Designing a minibinder against a bacterial thioredoxin domain-containing protein

A cysteine at the head of a Cys-Pro-Tyr-Cys motif marks the binding site on this bacterial thioredoxin domain-containing protein. The binder has 82 residues and two helices. All structures here are computed, and the effect of each sequence change is inferred from a model's assessment of the interface rather than measured.

Target sequence: MKYLKILLALVLLSIETQAQKIEDFTLLSVTDKSTFTLSKSKGKYVALHFLLKTECPYCIRHTSEYFEKANSLQNVIQVFIKPDEEKEIKEWVSKLKSSNSLPIYQDLNAKLADQFKIPNGYQFHGQVVHYPAMILLNENGEVVFRYIGKNNSDRFSFDQLKAKIVELDGLK

Starting binder: QNEPPITLEDLESWIRKGLRELEEELEEIERAARSGSGISEAELEQLVQDFEDEVEHFLEQVEQAFESYEKEEYERRHHHHQ

Structure prediction before any mutation:
């Protein structure tokens, strides 16, 4: 194989990393039976919070903070997603300390998390557990930011999201 | 911000619950090891390996939680002293 053919192959393998439009999806809420459909969220940012089966008290407190502060960031739709069965999600919700009740959407067996290429961490009760993540989509449904936690408690804080939104709005 | 601090009682309750869940999983593995379950030896070895990984991960989470607790208590005592 000539060096030119190798260089052409390497250029072709340098796949463009430009944001790609996400295929539409719908999630069902376990807590209030509502739905979230991505195509119906156009015109706002969407923050997809991929939560875990195993959540320590500090993890739960981080989610509670989002619930309390969500009204101060009205141009972002907050979507909280758990991979658990309905009963387990309802038990987890009972531990949240918040005056607000936001829907918890189910992604059973983490199928949507896999579609967003969130890396797997370990096995738990016969299921693959991914790292915690926040995927930020813009007003057109395109991924503009990804935060992948290094461990279960490494989460993108509300204040960090607020600053990220200001940054993104400033680039327009 | 009006979130109450995480207490040792919160951590103890979470750890006790986690340990109970690990005990239940171990009992499920023991039941699967009995004849008549239809599980192969390779499947049983995988269940044991997954259980070991889960225990290790849980202990790491406990360590991280205590580190967070110590950090918050240090900050609280120094602000309280003021």
């Amino acid at each position: 194989m000539k060096y030119l053919k190798i260089l052409l192959a390497l250029v072709l393998l340098s796949i463009e990393t430009q944001a790609q439009k996400i295929e539409d999806f719908t999630l069902l809420s376990v807590t209030d039976k509502s739905t979230f459909t991505l195509s119906k969220s156009k015109g706002k940012y969407v923050a997809l919070h991929f939560l875990l089966k195993t959540e320590c008290p500090y993890c739960i407190r981080h989610t509670s903070e989002y619930f309390e502060k969500a009204n101060s960031l009205q141009n972002v739709i907050q979507v909280f997603i758990k991979p658990d069965e309905e009963k387990e999600i309802k038990e987890w919700v009972s531990k949240l300390k918040s005056s607000n009740s936001l829907p918890i959407y189910q992604d059973l067996n983490a199928k949507l998390a896999d579609q967003f290429k969130i890396p797997n961490g370990y096995q738990f009760h016969g299921q693959v557990v991914h790292y915690p993540a926040m995927i930020l989509l813009n007003e057109n449904g395109e991924v503009v930011f990804r935060y992948i936690g290094k461990n279960n408690s490494d989460r993108f804080s509300f204040d960090q999201l607020k600053a990220k939104i200001v940054e993104l709005d400033g680039l327009k | 911000q009006n979130e109450p601090p995480i207490t040792l009682e919160d951590l103890e309750s979470w750890i006790r619950k986690g340990l109970r869940e690990l005990e239940e999983e171990l009992e499920e593995i023991e039941r699967a090891a009995r004849s008549g379950s239809g599980i192969s030896e390779a499947e049983l070895e995988q269940l044991v390996q997954d259980f070991e990984d889960e225990v290790e991960h849980f202990l790491e989470q406990v360590e991280q939680a205590f580190e967070s607790y110590e950090k918050e208590e240090y900050e609280r005592r120094h602000h309280h002293h003021q």

Each mutant is made from the template, meaning the best design so far, and compared with it. Residues belong to the binder unless identified as the target's.

1. Problem: In the N-terminal loop, Glu3 touches target Arg61, and Ile6 lies against target Pro57, Tyr58 and Arg61. In helix 2, Glu54 contacts target Phe124 and hydrogen-bonds to target His125, while Tyr69 makes a backbone hydrogen bond with target Tyr58. What does Glu3Arg + Ile6Val + Glu54Lys + Tyr69Arg do? Solution: The predicted loss is large, and the starting design stays. The model cannot place the mutant reliably. Reversing the charge at position 54 may break its hydrogen bond, but any of the four substitutions could contribute.

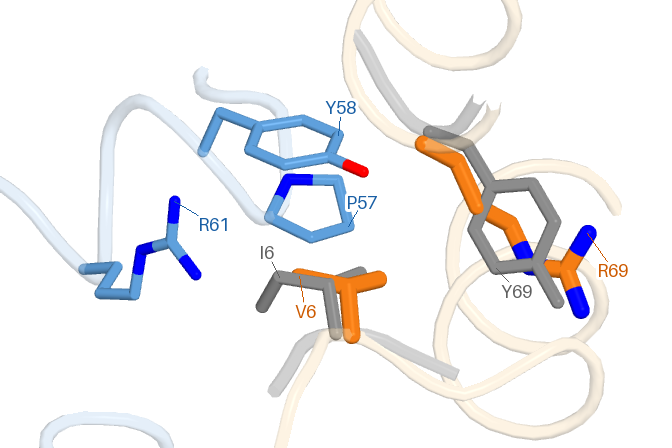
Ile6Val and Tyr69Arg overlaid on the template's pose near target Pro57, Tyr58 and Arg61, with old side chains gray, new ones orange and target residues blue. Only one of the repeated predictions is pictured each time, with dashes for its possible hydrogen bonds; the description keeps to bonds found in a majority of the models.

2. Problem: Lys17, in helix 1, sits near the like charge of target Lys95. How does Lys17Glu fare? Solution: It brings a predicted gain and becomes the template. Glu17 has no consistent target contact in this model, so relief of repulsion is the likely reason.

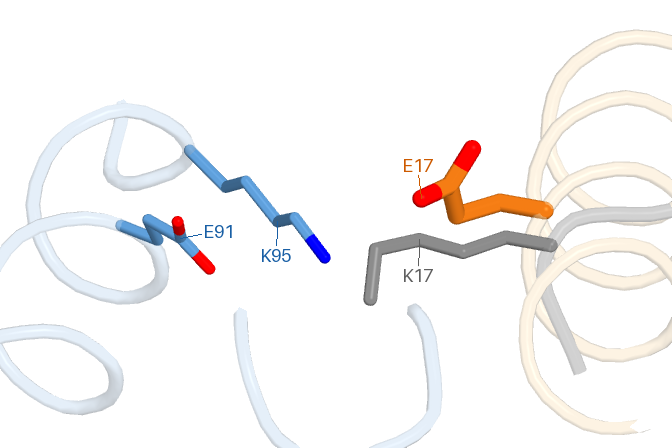
Lys17Glu with target Glu91 and Lys95.

3. Problem: Glu72, in helix 2, forms a salt bridge with target Arg61. What follows from Glu72Leu? Solution: A large predicted loss follows, and the template is unchanged. Leu72 rests against target Tyr58, and Pro4 picks up a backbone hydrogen bond with target Arg61. Neither appears to repay the lost charge pair.

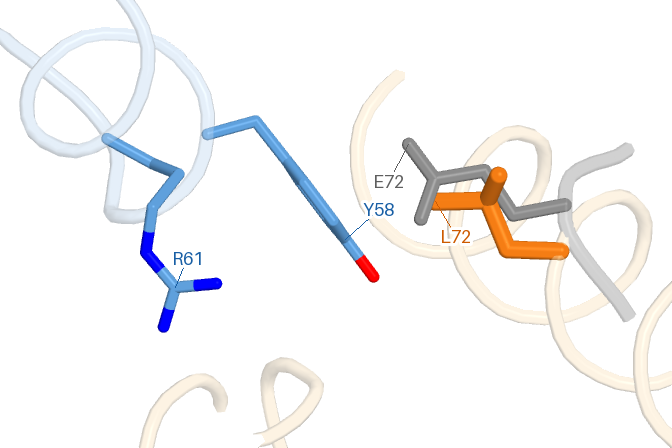
Glu72Leu with target Tyr58 and Arg61.

4. Problem: Glu25, in helix 1, grazes target His125. Glu54 contacts target Phe124 and His125, hydrogen-bonding to the latter's backbone. His57, in helix 2, lies against target Tyr122 and hydrogen-bonds to target Thr54 and Asn152. What is expected of Glu25Arg + Glu54Arg + His57Ala? Solution: The mutant is dropped with a large predicted loss. Arg25 has no stable contact, Arg54 keeps only target Phe124, and Ala57 only target Tyr122. The missing hydrogen bonds probably outweigh a few new contacts elsewhere.

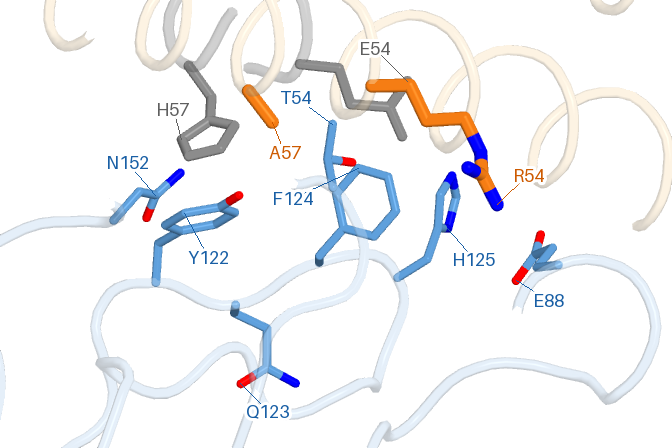
Glu54Arg and His57Ala among target Thr54, Tyr122, Phe124, His125 and Asn152.

5. Problem: Glu3 pairs with target Arg61 but lies near target Glu65, and Pro4 only brushes that arginine. Ile6 covers target Pro57, Tyr58 and Arg61, while Ser68 in helix 2 touches the same tyrosine. How does Glu3Arg + Pro4Ile + Ile6Val + Ser68Ile compare? Solution: A predicted gain carries all four forward. Arg3 pairs with target Glu65, though it now neighbors the like charge of target Arg61, with which Ile4 makes a backbone hydrogen bond. Val6 and Ile68 keep their predecessors' partners, and Asp10 reaches target Pro57. A better anchored loop or more nonpolar cover on the tyrosine could explain the gain. Arg3 and Val6 also appeared in mutant 1, so context matters.

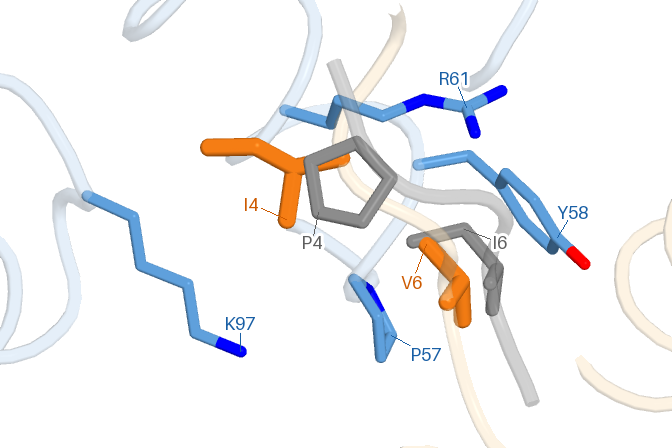
Ile6Val and Pro4Ile with target Pro57, Tyr58, Arg61 and Lys97.

6. Problem: Asp10, in helix 1, touches target Pro57 and pairs with target Lys97. Glu25 skims target Phe124 and His125, and Gln64 in helix 2 meets target Asn151. What does Asp10Gln + Glu25Pro + Gln64Arg do? Solution: The template stays, as the predicted loss is large. No dependable binding arrangement emerges. Glutamine cannot form the salt bridge and proline may distort helix 1, but the causes cannot be separated.

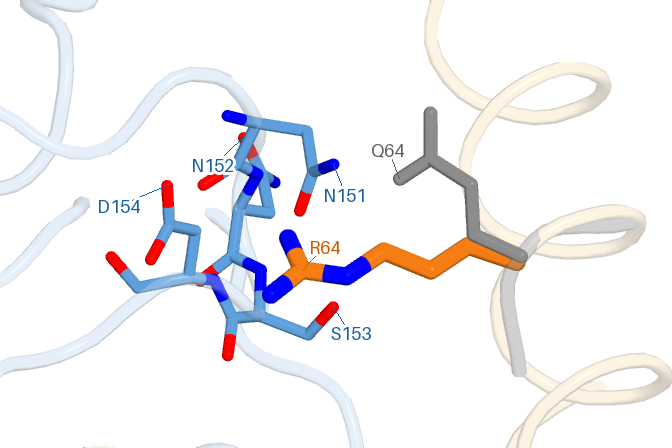
Gln64Arg overlaid on the template's pose near target Asn151, Asn152, Ser153 and Asp154.

7. Problem: Glu21, in helix 1, has no lasting target contact. In helix 2, Gln61 hydrogen-bonds to target Asn152 and Ala65 touches target Tyr58. What comes of Glu21Asp + Gln61Glu + Ala65Asn? Solution: The result is a predicted gain and a new template. Asp21 contacts and hydrogen-bonds to target His125, Glu61 keeps the bond to target Asn152, and Asn65 reaches both target Cys56 and Tyr58. Asp10 leaves target Pro57. The short aspartate may suit the histidine better, although no substitution is tested alone.

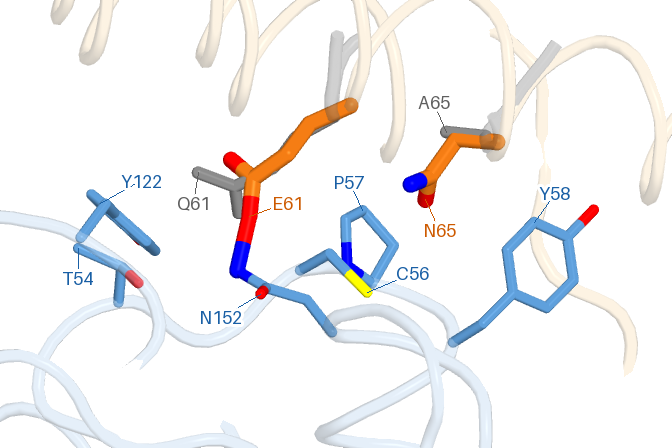
Gln61Glu and Ala65Asn with target Cys56, Tyr58 and Asn152.

8. Problem: Arg3 pairs with target Glu65, near target Arg61. Ile4 makes a backbone hydrogen bond with that arginine and touches target Lys97, the salt-bridge partner of Asp10. How does Arg3Glu + Ile4His + Asp10Pro fare? Solution: It shows a predicted loss and is set aside. Glu3 has no steady partner, His4 keeps only the backbone bond, and Pro10 touches target Pro57. Losing two salt bridges plausibly outweighs a new hydrogen bond from Asn2 to target Arg61.

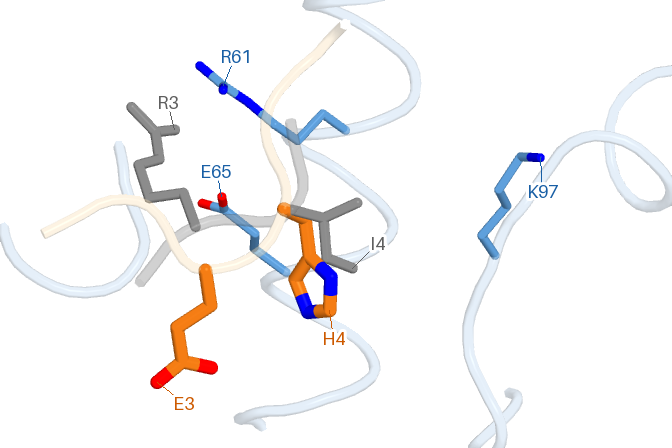
Ile4His and Arg3Glu with target Arg61, Glu65 and Lys97.

9. Problem: Leu11, in helix 1, sits against target Pro57. What is the effect of Leu11His? Solution: A large predicted loss leaves leucine in place. His11 contacts and hydrogen-bonds to target Tyr58 instead, and Gln64 gains a hydrogen bond to target Asn151. Extra polar bonds seem a poor exchange for nonpolar packing on the proline ring.

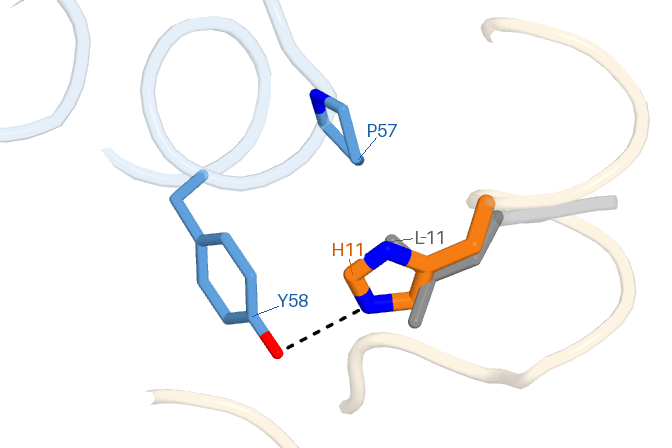
Leu11His with target Pro57 and Tyr58.

10. Problem: Ile4 contacts target Arg61 and Lys97, and Leu11 target Pro57. Glu54 touches target Phe124 and bonds to the backbone of target His125, while Glu61 bonds to target Asn152. What does Ile4Asn + Leu11Val + Glu54Tyr + Glu61Gln do? Solution: The model predicts a loss, so none is kept. Asn4 and Val11 hardly reach the old partners, and Gln61 keeps its bond. Tyr54 lies against target Tyr122 and Phe124 without the hydrogen bond, and Asp21 also loses target His125. Looser contact at both ends of the site is a likely cause.

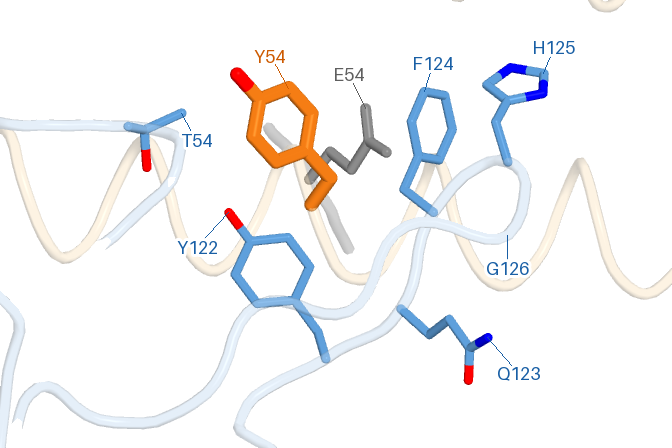
Glu54Tyr with target Tyr122, Phe124 and His125.

11. Problem: Asp21 and Glu54 both hydrogen-bond to target His125, and Asn65 contacts target Cys56 and Tyr58. How does Asp21Leu + Glu54Asp + Asn65Gln compare? Solution: The predicted loss is large, and the template stands. The mutant's placement is uncertain. Leucine's side chain cannot hydrogen-bond and Asp54 may fall short, so both links to the histidine could be gone.

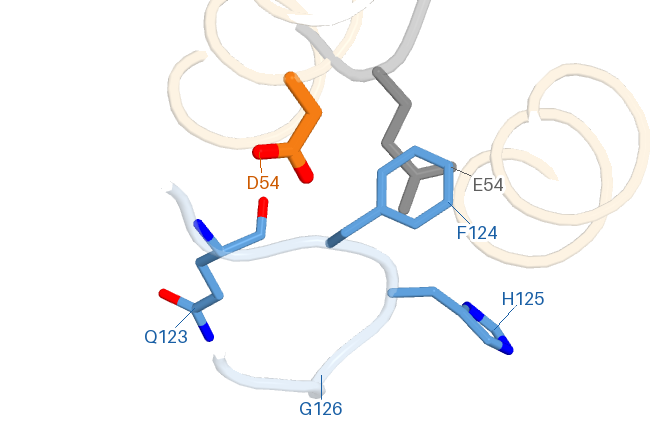
Glu54Asp with target Gln123, Phe124, His125 and Gly126.

12. Problem: Glu54 lies against target Phe124 while bonding to the backbone of target His125. What does Glu54Leu do on its own? Solution: It is discarded with a large predicted loss. The model finds no convincing complex. Leucine could in principle pack against phenylalanine, which suggests that the carboxylate and its hydrogen bond are what matter.

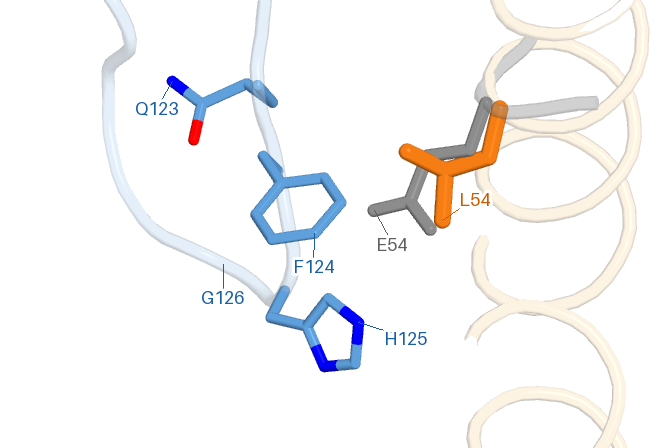
Glu54Leu overlaid on the template's pose near target Phe124 and His125.

13. Problem: Arg3 pairs with target Glu65, Glu54 contacts target Phe124 and His125, and His57 rests on target Tyr122. What is expected of Arg3Trp + Glu54Asp + His57Asn? Solution: A large loss is predicted, and the template remains. There is no trustworthy structure to inspect. Asp54 is shared with mutant 11, consistent with a need for glutamate's reach, but removing a salt bridge and the histidine ring may also count.

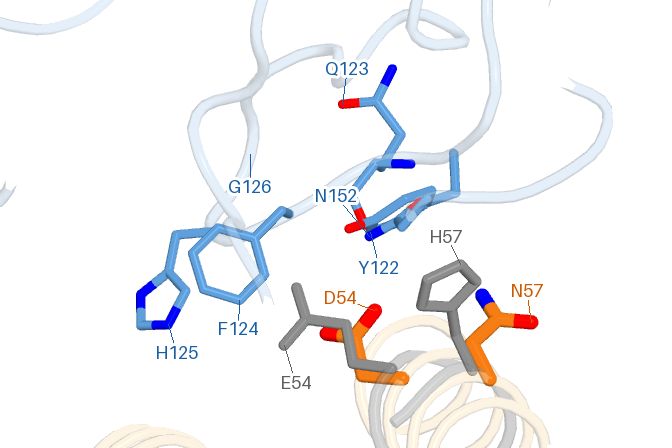
Glu54Asp and His57Asn overlaid on the template's pose near target Tyr122, Phe124, His125 and Asn152.

14. Problem: Ile4 contacts target Arg61 and Lys97, Glu25 target His125, and Asn65 target Cys56 and Tyr58. Glu72 pairs with target Arg61. How does Ile4Trp + Glu25Lys + Asn65Met + Glu72Asp fare? Solution: With a predicted loss, it is not carried forward. Trp4 spreads over target Ser64, Glu65, Glu68, Lys97 and Ser98 but lacks the backbone bond. Lys25 and Asp72 keep their partners, Met65 keeps only target Cys56, and Asp21 loses target His125. Broader contact apparently fails to replace specific bonds.

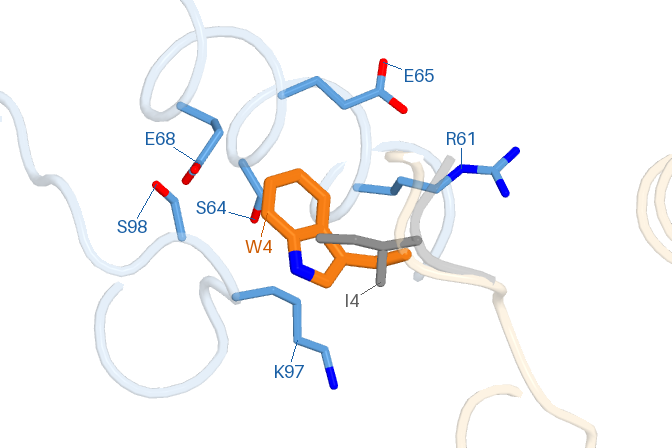
Ile4Trp with target Arg61, Ser64, Glu65, Glu68, Lys97 and Ser98.

15. Problem: Glu25 touches target His125. In helix 2, Val62 has no regular target contact, Gln64 meets target Asn151, and Tyr69 makes a backbone hydrogen bond with target Tyr58. What follows from Glu25Gln + Val62Ala + Gln64His + Tyr69Trp? Solution: The template is retained after a large predicted loss. The model settles on no reliable arrangement, and the contacts do not reveal which substitution is responsible.

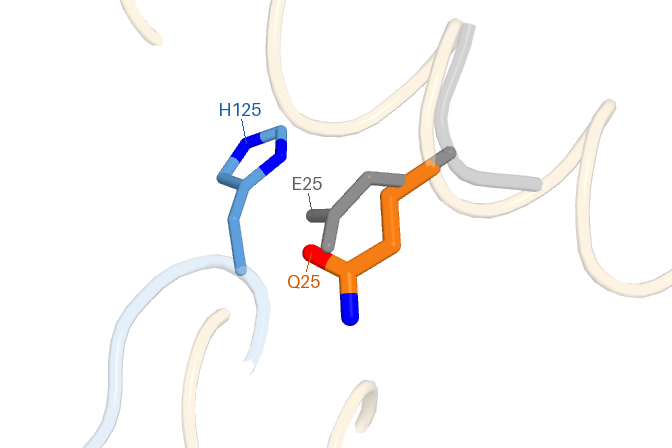
Glu25Gln overlaid on the template's pose near target His125.

The best design is mutant 7, which carries Glu3Arg + Pro4Ile + Ile6Val + Lys17Glu + Glu21Asp + Gln61Glu + Ala65Asn + Ser68Ile. It shows a large predicted gain over the start, and its interface is modelled with confidence, now including a salt bridge from Glu17 to target Lys95.

Final binder: QNRIPVTLEDLESWIREGLRDLEEELEEIERAARSGSGISEAELEQLVQDFEDEVEHFLEEVEQNFEIYEKEEYERRHHHHQ

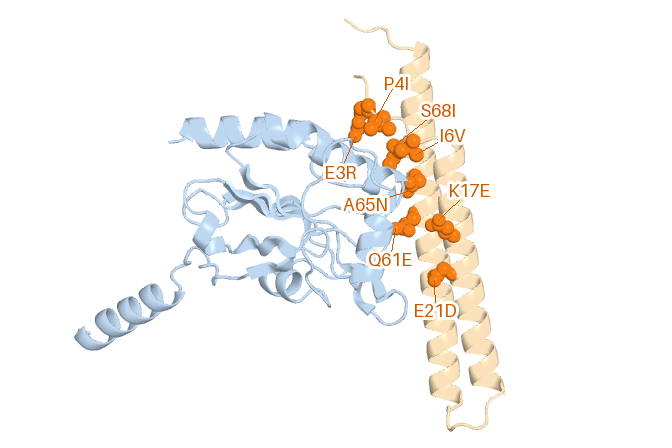
The final complex, with the target pale blue, the binder pale orange and side chains that differ from the start as orange spheres.

For this target, the predictions favor nonpolar cover around its Cys56, Pro57 and Tyr58, supplied by Val6, Leu11, Trp14 and Ile68, with Asn65 alongside. They favor acidic side chains facing its basic ones: Glu17 at target Lys95, Glu72 at target Arg61 and, less certainly, Asp10 at target Lys97. At target His125 they favor hydrogen-bond acceptors of the right length, above all Glu54, supported by Asp21. Single substitutions support positions 11, 17, 54 and 72. The evidence is weaker for Arg3 at target Glu65, Ile4 at target Arg61, His57 at target Tyr122 and Glu61 at target Asn152, which change only in groups.

The predictions argue against lysine at position 17, histidine in place of Leu11, and leucine in place of Glu54 or Glu72. Every mutant that replaces Glu54 shows a predicted loss, and added contacts elsewhere are no assurance of a gain.